Substitutions at the interface of a minibinder and a PadR family regulator

The starting design was a helical minibinder of 67 residues, modelled with its second and third helices and neighbouring loops against a largely helical surface of its target, a PadR family transcriptional regulator from a Poribacteria bacterium. Binding was never measured, and all structures and outcomes described here are computed predictions.

Target sequence: MQNQKPESVLSLAILGLVSQHPRSGYDLRKTFATTPMGHFSSSPGAIYPALKRLEERGLVEGKTEGGDTLKPKRVFGLTDDGLETLRGELRRPITRDDVIWHVEALVLRFAFMGDVLGRPATLEFLGAFRDRMAEYLPTLEQTAQELKDEGRTHAAVAVSHGLEQYRAHIRWATAATQTLSQDDDRE

Starting binder sequence: MTLAEIAIKFVAKKAPIGSIFLVPIAEKNVADSGGDDEKLMAKLKDFLGELFDEFLEFYKEELEKEQ

Modelled complex:
Amino acid sequence: MQNQKPESVLSLAILGLVSQHPRSGYDLRKTFATTPMGHFSSSPGAIYPALKRLEERGLVEGKTEGGDTLKPKRVFGLTDDGLETLRGELRRPITRDDVIWHVEALVLRFAFMGDVLGRPATLEFLGAFRDRMAEYLPTLEQTAQELKDEGRTHAAVAVSHGLEQYRAHIRWATAATQTLSQDDDRE
Amino acid sequence: MTLAEIAIKFVAKKAPIGSIFLVPIAEKNVADSGGDDEKLMAKLKDFLGELFDEFLEFYKEELEKEQ
């Protein structure tokens, strides 16, 4: 029986970043501190412990860069197991819980998927993303209407903001599917 | 703290910033339960999905803090 829990969002982000090219722990901290990737780290201090845990699990491997006579730094790359773990996480089916509680993780998976899994898997992901969002939308619509009928107008407006986010996700996935289906190989 | 209060606290802690609307939804689930903790627990199980086990641990911890 398969017993593995999904990777944490931070672990997924680190594996994805390292998959693009080897990175030092400092480079990773800087990326999380200075870019939108920071959404996936709870604190600046979380990066090194997460990286250490990934190394202990054999998913990344540190190597000294810059030679012995220079100021060396440890640069981390994916192991074969790390790449297979990343591929597995990117291929995981999209669930109802994902679209309710982990939407940002889904967008993160998309960001890494093209280079790691290729276009056919990316198109399949976009279709599933769109479908799972669309399946949840009626629940939100019903909730907003019930709140309105109960006289809870501010709560209904708050839920309507969520409705618009899901509609935007659906529009984005539809457009992305069209773009990637028609895109010539430019790299 | 009541089950209702602990549930709202948990949802507020777990909701991503972009999904803060989940708090009003949790509050509606509380209101719909009408003070019936068994009904509320069933609604929370459905709403939280895979997070429900984590909620049960959080709930136990919060009750222990009050003792």
């Amino acid at each position: 029986m398969q017993n593995q829990k999904p990777e944490s969002v931070l672990s997924l982000a680190i594996l994805g970043l390292v998959s693009q090219h080897p990175r030092s722990g400092y480079d990773l901290r800087k990326t999380f501190a200075t870019t939108p990737m920071g959404h996936f780290s709870s604190s600046p201090g979380a990066i090194y412990p997460a990286l250490k845990r990934l190394e202990e699990r054999g998913l990344v491997e540190g190597k000294t860069e810059g030679g012995d006579t220079l100021k060396p730094k440890r640069v981390f790359g994916l192991t074969d197991d790390g790449l297979e773990t990343l591929r597995g996480e990117l291929r995981r089916p999209i669930t109802r819980d994902d679209v309710i509680w982990h939407v940002e993780a889904l967008v993160l998976r998309f960001a890494f998927m093209g280079d790691v899994l290729g276009r056919p898997a990316t198109l399949e992901f976009l279709g599933a993303f769109r479908d799972r969002m669309a399946e949840y939308l009626p629940t939100l619509e019903q909730t907003a209407q019930e709140l309105k009928d109960e006289g809870r107008t501010h709560a209904a407006v708050a839920v309507s903001h969520g409705l618009e986010q899901y509609r935007a996700h659906i529009r984005w996935a539809t457009a992305a599917t069209q773009t990637l289906s028609q895109d010539d190989d430019r790299e | 703290m009541t089950l209702a209060e602990i549930a709202i606290k948990f949802v507020a802690k777990k909701a991503p910033i972009g999904s803060i609307f989940l708090v009003p939804i949790a509050e509606k689930n509380v209101a719909d339960s009408g003070g019936d903790d068994e009904k509320l627990m069933a609604k929370l199980k459905d709403f939280l999905g895979e997070l429900f086990d984590e909620f049960l641990e959080f709930y136990k911890e919060e009750l222990e803090k009050e003792q």

Binder residues Pro16, Leu22, Phe47, Leu48 and Leu51 surrounded the target's Trp101. From the binder's second helix, Phe21 lay against target Leu140, Gly162 and Tyr166, while Lys28 formed salt bridges with target Glu146 and Glu150. Each variant was made from, and compared with, the best binder so far, termed the incumbent.

The first variant, Pro16→Tyr + Glu50→His + Leu51→Ser, altered the binder's loops. The proline and leucine had rested on target Trp101, and the glutamate had a backbone hydrogen bond with target Asp97. Computed binding went down. The variant could not be placed reliably on the target, perhaps because the nonpolar enclosure of the tryptophan was disturbed.

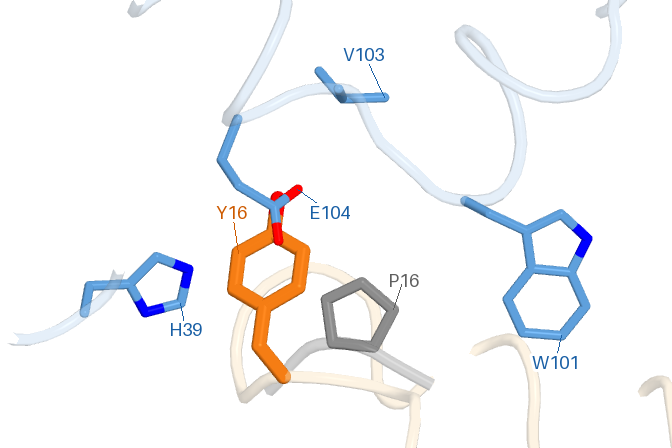
Pro16→Tyr is shown with the old side chain in gray, the new one in orange, and target His39, Trp101, Val103 and Glu104 in blue. Here and below, any dashes link polar atoms that lie close in one sampled model; the text counts only contacts that most of the models share.

Leu22→Glu + Lys28→Ala replaced a leucine touching target Ile100 and Trp101, along with the lysine paired with target Glu146 and Glu150. The combination was predicted to weaken binding. Binder Glu22 kept only the tryptophan contact, and Ala28 merely grazed target Leu147 and Arg152. Either the lost salt bridges or a carboxylate in nonpolar surroundings could have been responsible.

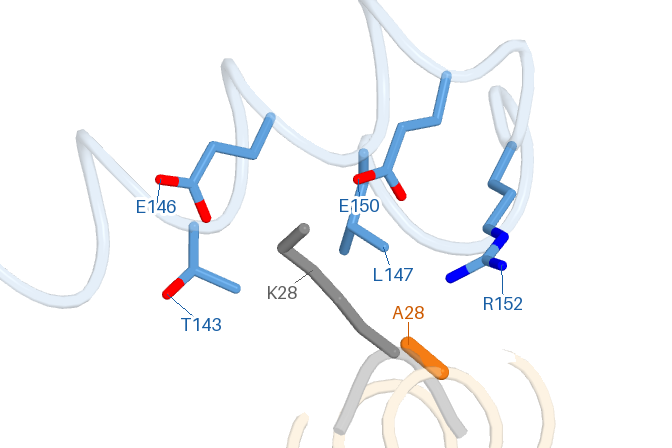
Lys28→Ala is shown with target Thr143, Glu146, Leu147, Glu150 and Arg152.

Ile25→Lys changed a second-helix residue in light contact with target Tyr136, Leu140, Thr143 and Val159. It came out behind in the prediction, with no dependable binding arrangement. This mostly hydrophobic patch probably offered little compensation for stripping water from a charged amine.

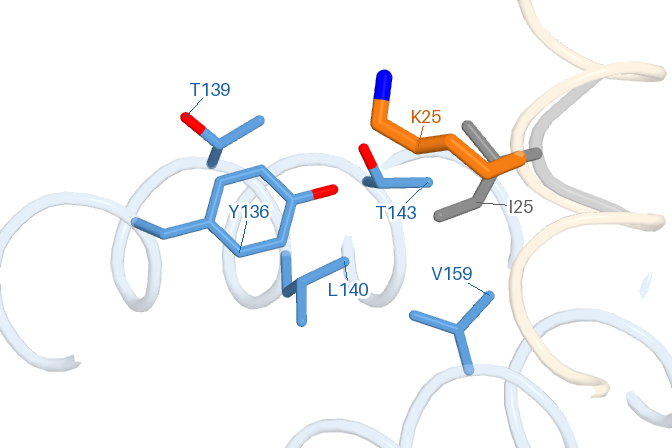
Ile25→Lys is shown near target Tyr136, Leu140, Thr143 and Val159.

In Glu27→Asp + Phe47→Tyr + Glu50→Lys, the original residues had respectively brushed target Arg152, leaned on target Trp101 and sat against the like-charged target Asp97. Predicted binding was essentially unchanged, so the starting design remained the incumbent. The contacts persisted, and relieving the apparent repulsion at binder position 50 brought no net benefit in this combination.

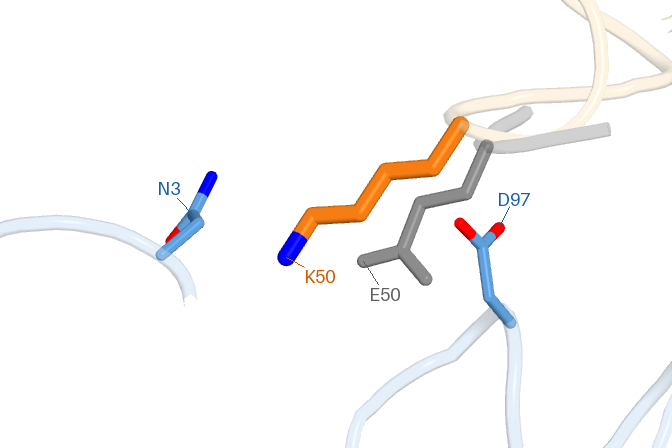
Glu50→Lys is shown with target Asn3 and Asp97.

Pro24→Ala + Glu50→Asp exchanged a second-helix proline lying on target Ala155 and shortened the acidic side chain beside target Asp97. Computed binding went up, and the variant became the incumbent. Binder Ala24 retained the proline's contact, while Asp50 gained a hydrogen bond to target His102 despite lying near both Asp97 and Asp98 of the target. That bond or alanine's preference for helices may have helped.

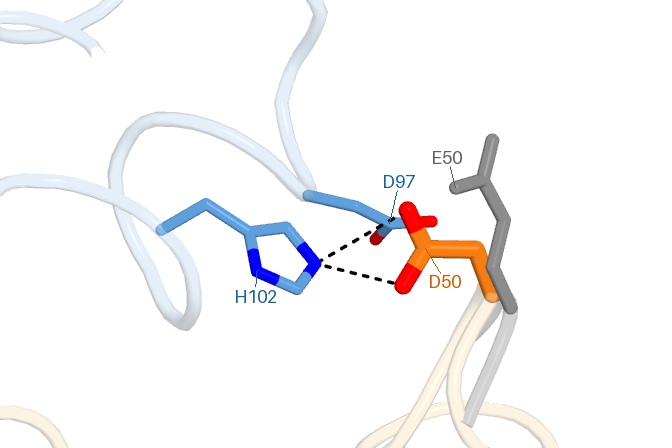
Glu50→Asp is shown with target Asp97 and His102.

Ile25→Thr + Gly49→Tyr involved the isoleucine at the target's hydrophobic patch and a loop glycine that skimmed target Asp97. The pair was predicted to diminish binding sharply. Binder Thr25 kept only a faint contact with target Thr143. Tyr49 of the binder reached target Arg96, but hydrogen bonds were lost between the binder's Phe47 backbone and target Trp101, and between binder Asp50 and target His102, suggesting a displaced loop.

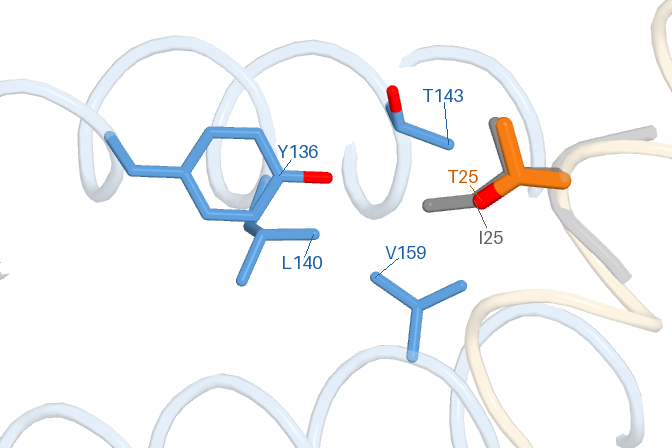
Ile25→Thr is shown among target Tyr136, Leu140, Thr143 and Val159.

Phe21→Leu + Leu22→Ser replaced the ring lying on target Leu140, Gly162 and Tyr166, and its neighbour on target Ile100 and Trp101. This variant fell far behind in the prediction, and its position on the target was uncertain. Shrinking adjacent hydrophobic side chains plausibly removed much of the helix's buried surface.

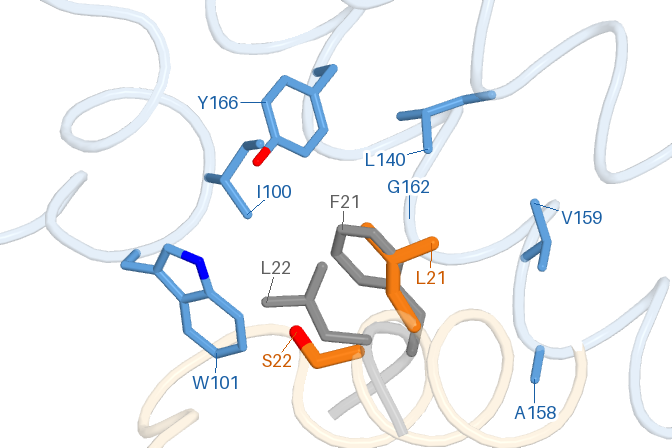
Phe21→Leu + Leu22→Ser is shown with target residues including Ile100, Trp101, Leu140, Gly162 and Tyr166.

Leu22→Ile + Phe47→Tyr + Leu51→Phe reshaped side chains that all touched target Trp101. Computed binding declined. Each replacement still met the tryptophan, and binder Phe51 also reached target His102. However, binder Ile22 lacked the contact with target Ile100, and binder Val11 and Pro16 no longer pressed on the tryptophan. The enclosure apparently depended on shape as well as hydrophobicity.

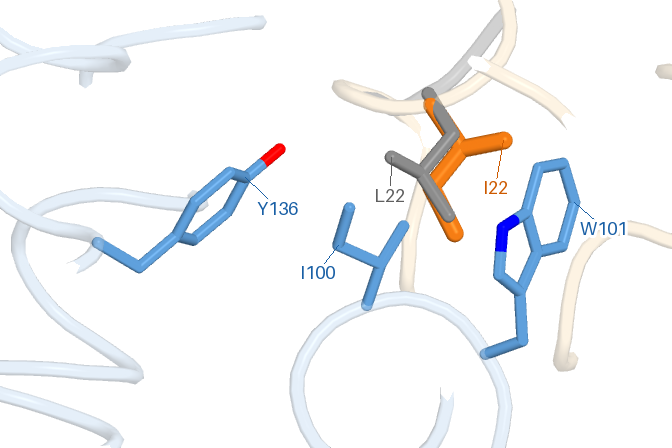
Leu22→Ile is shown beside target Ile100, Trp101 and Tyr136.

Gly49→Tyr was then made alone, at the loop position bordering target Asp97. It was predicted to weaken binding. The tyrosine again met target Arg96, and the same hydrogen bonds to target Trp101 and His102 disappeared, so glycine may permit a loop conformation that supports them. The loss was smaller than with Ile25→Thr included, implying that the threonine had carried its own cost.

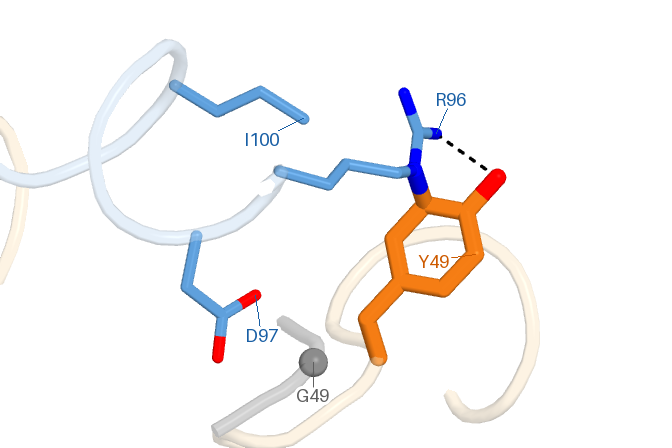
Gly49→Tyr is shown with target Arg96, Asp97 and Ile100.

Asp50→Pro + Leu51→Val changed the aspartate bonded to target Asp97 and His102, and the leucine on target Trp101. Computed binding dropped steeply. Both new residues still touched the target, but the aspartate's hydrogen bonds vanished, as did the backbone bond of binder Phe47. Proline lacks an amide hydrogen and restricts the backbone, making it a plausible cause, although the smaller valine may have contributed.

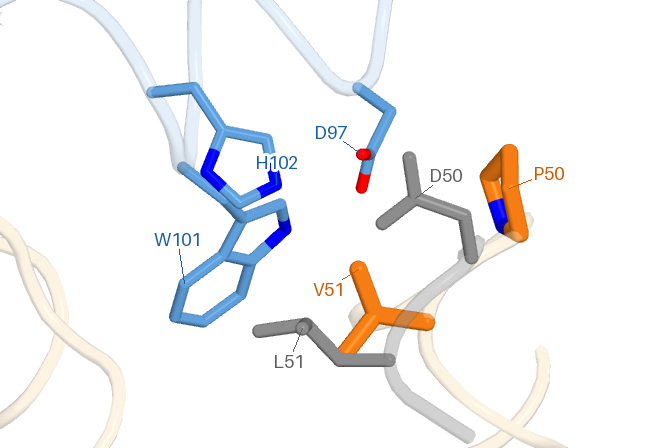
Asp50→Pro + Leu51→Val is shown with target Asp97, Trp101 and His102.

Ile17→Gly removed a loop side chain that rested on target His39. The substitution was predicted to boost binding and was carried forward. The glycine made only glancing contact with target Glu104, while binder Ile20 settled against target Ala158 and His161. Less bulk and a freer backbone may have let this segment sit more comfortably.

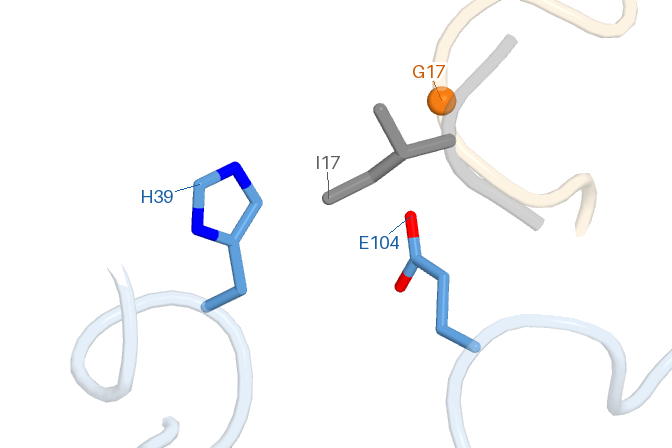
Ile17→Gly is shown with target His39 and Glu104.

Phe21→Trp + Asp46→Tyr enlarged the ring on target Leu140, Val159, Gly162 and Tyr166, and replaced a third-helix residue just touching target Arg96. The variant came out level in the prediction and was not retained. Binder Trp21 added contacts with target Ile100 and Tyr136 and a hydrogen bond to target Gln165, and binder Tyr46 made a backbone hydrogen bond with target Arg96. The contacts did not explain why no gain followed.

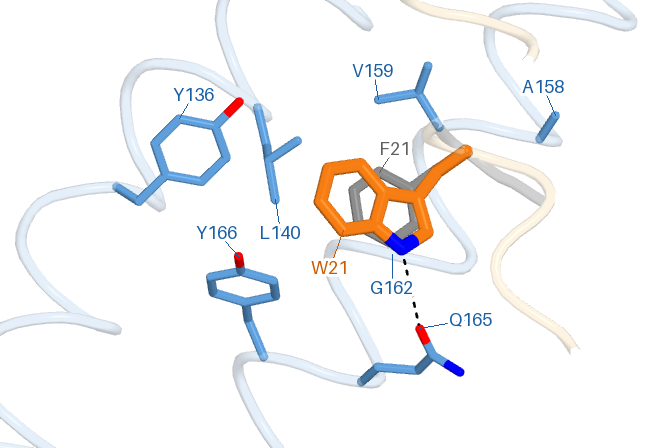
Phe21→Trp is shown with target residues including Tyr136, Leu140, Gly162, Gln165 and Tyr166.

Leu51→Phe was made singly, where the leucine now contacted target Trp101 and His102. Computed binding went down. The phenylalanine kept the same partners, leaving the cause unclear, though a rigid ring may fit this space less well than an aliphatic chain.

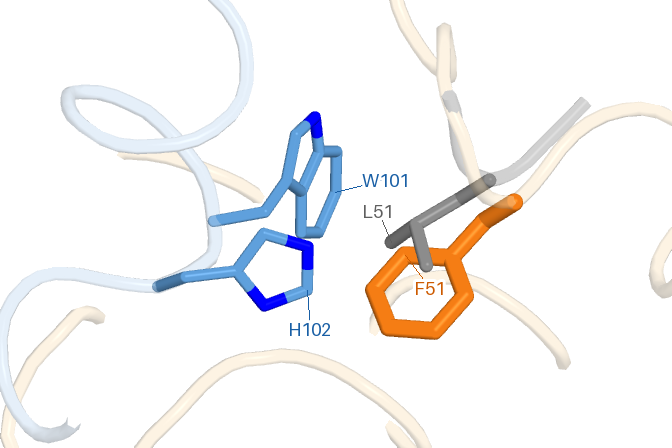
Leu51→Phe is shown against target Trp101 and His102.

Ala24→Met lengthened a side chain that lightly touched target Ala155, Ala158 and Val159. It was predicted to diminish binding. The methionine pressed on both target alanines and binder Gly17 gained a backbone hydrogen bond to target Glu104, but binder Ile20 lost its packing. The longer chain may have shifted the seating of the helix.

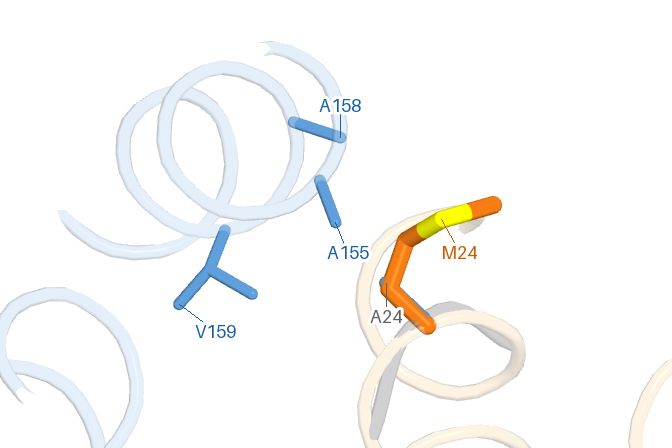
Ala24→Met is shown facing target Ala155, Ala158 and Val159.

Ile20→Gln + Ala31→His + Leu51→Ile replaced residues that respectively lay on target Ala158 and His161, grazed target Arg152, and contacted target Trp101 and His102. The variant came out ahead in the prediction and became the incumbent. In the binder, Gln20 had no persistent contact, His31 lay against target Arg152, and Ile51 stayed on target Trp101. Binder Gly17 also gained the backbone bond to target Glu104, and binder Leu22 regained target Ile100. No substitution could be credited individually, but packing at binder position 20 appeared dispensable.

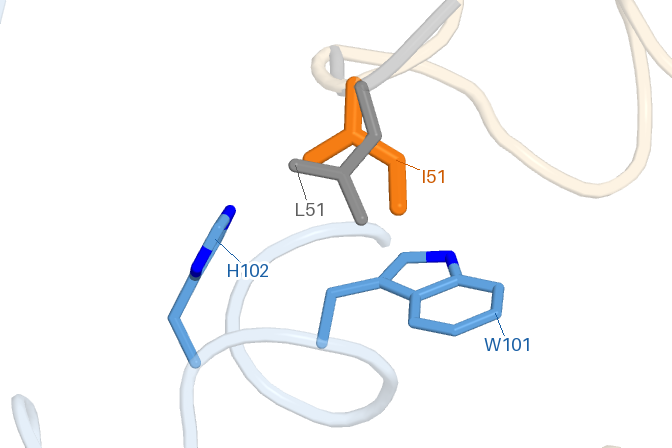
Leu51→Ile is shown with target Trp101 and His102.

Pro16→Met + Gly18→Gln + Phe21→Gln changed the proline on target Trp101, a glycine with a backbone hydrogen bond to target Gln165, and the ring on target Leu140, Gly162 and Tyr166. Predicted binding was greatly weakened. Binder Met16 left the tryptophan, the loop lost its bonds to target Glu104 and Gln165, and binder Gln21 rested only on target Val159 and Gly162. An altered loop shape and the missing aromatic surface could both have mattered.

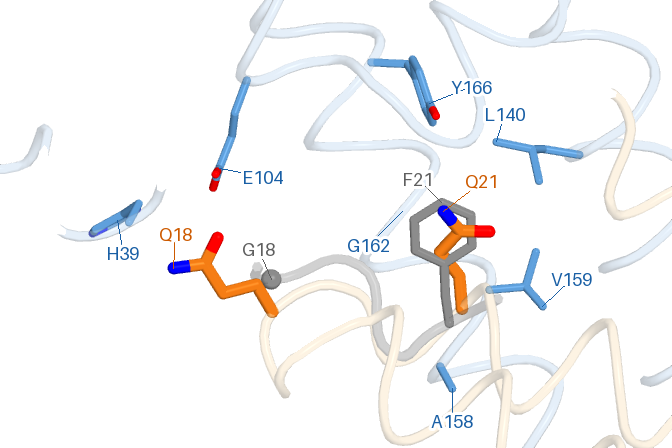
Gly18→Gln + Phe21→Gln is shown with target residues including Glu104, Leu140, Val159, Gly162 and Tyr166.

Lys43→Tyr altered a third-helix residue with no lasting target contact. Computed binding stayed about the same, and the incumbent was kept. The tyrosine likewise found no partner, consistent with a position outside the interface.

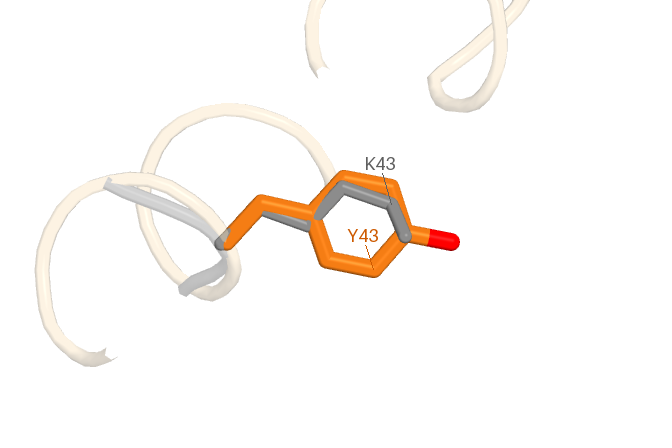
Lys43→Tyr is shown with no target residue near enough to be drawn.

The best design overall carried Ile17→Gly + Ile20→Gln + Pro24→Ala + Ala31→His + Glu50→Asp + Leu51→Ile. It came out far ahead of the starting design in the prediction, with a confidently modelled interface.

Final binder sequence: MTLAEIAIKFVAKKAPGGSQFLVAIAEKNVHDSGGDDEKLMAKLKDFLGDIFDEFLEFYKEELEKEQ

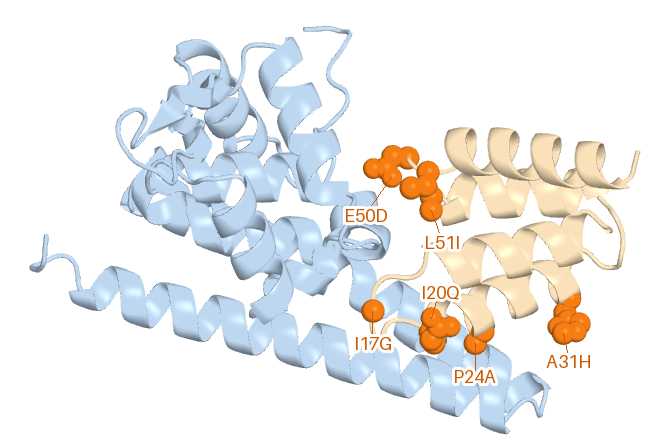
The final complex is shown with the target in pale blue, the binder in pale orange, and side chains differing from the start as orange spheres.

The predictions favored a close nonpolar enclosure of target Trp101, supplied by binder Val11, Pro16, Leu22, Phe47, Leu48 and an aliphatic leucine or isoleucine at 51. Along the binder's second helix, they favored an aromatic ring at 21, a small residue at 24 and a hydrophobic one at 25, with Lys28 facing target Glu146 and Glu150 and His31 against target Arg152. In the binder's loops, glycines at 17, 18 and 49 and aspartate at 50 accompanied hydrogen bonding to target Glu104, Gln165, Trp101, Asp97 and His102. Several of these preferences rest only on combined substitutions. The clearest binder changes to avoid, each predicted to weaken binding on its own, were methionine at 24, lysine at 25, tyrosine at 49 and phenylalanine at 51. Combinations placing polar residues at 21 or 22, threonine at 25 or proline at 50 were also disfavored.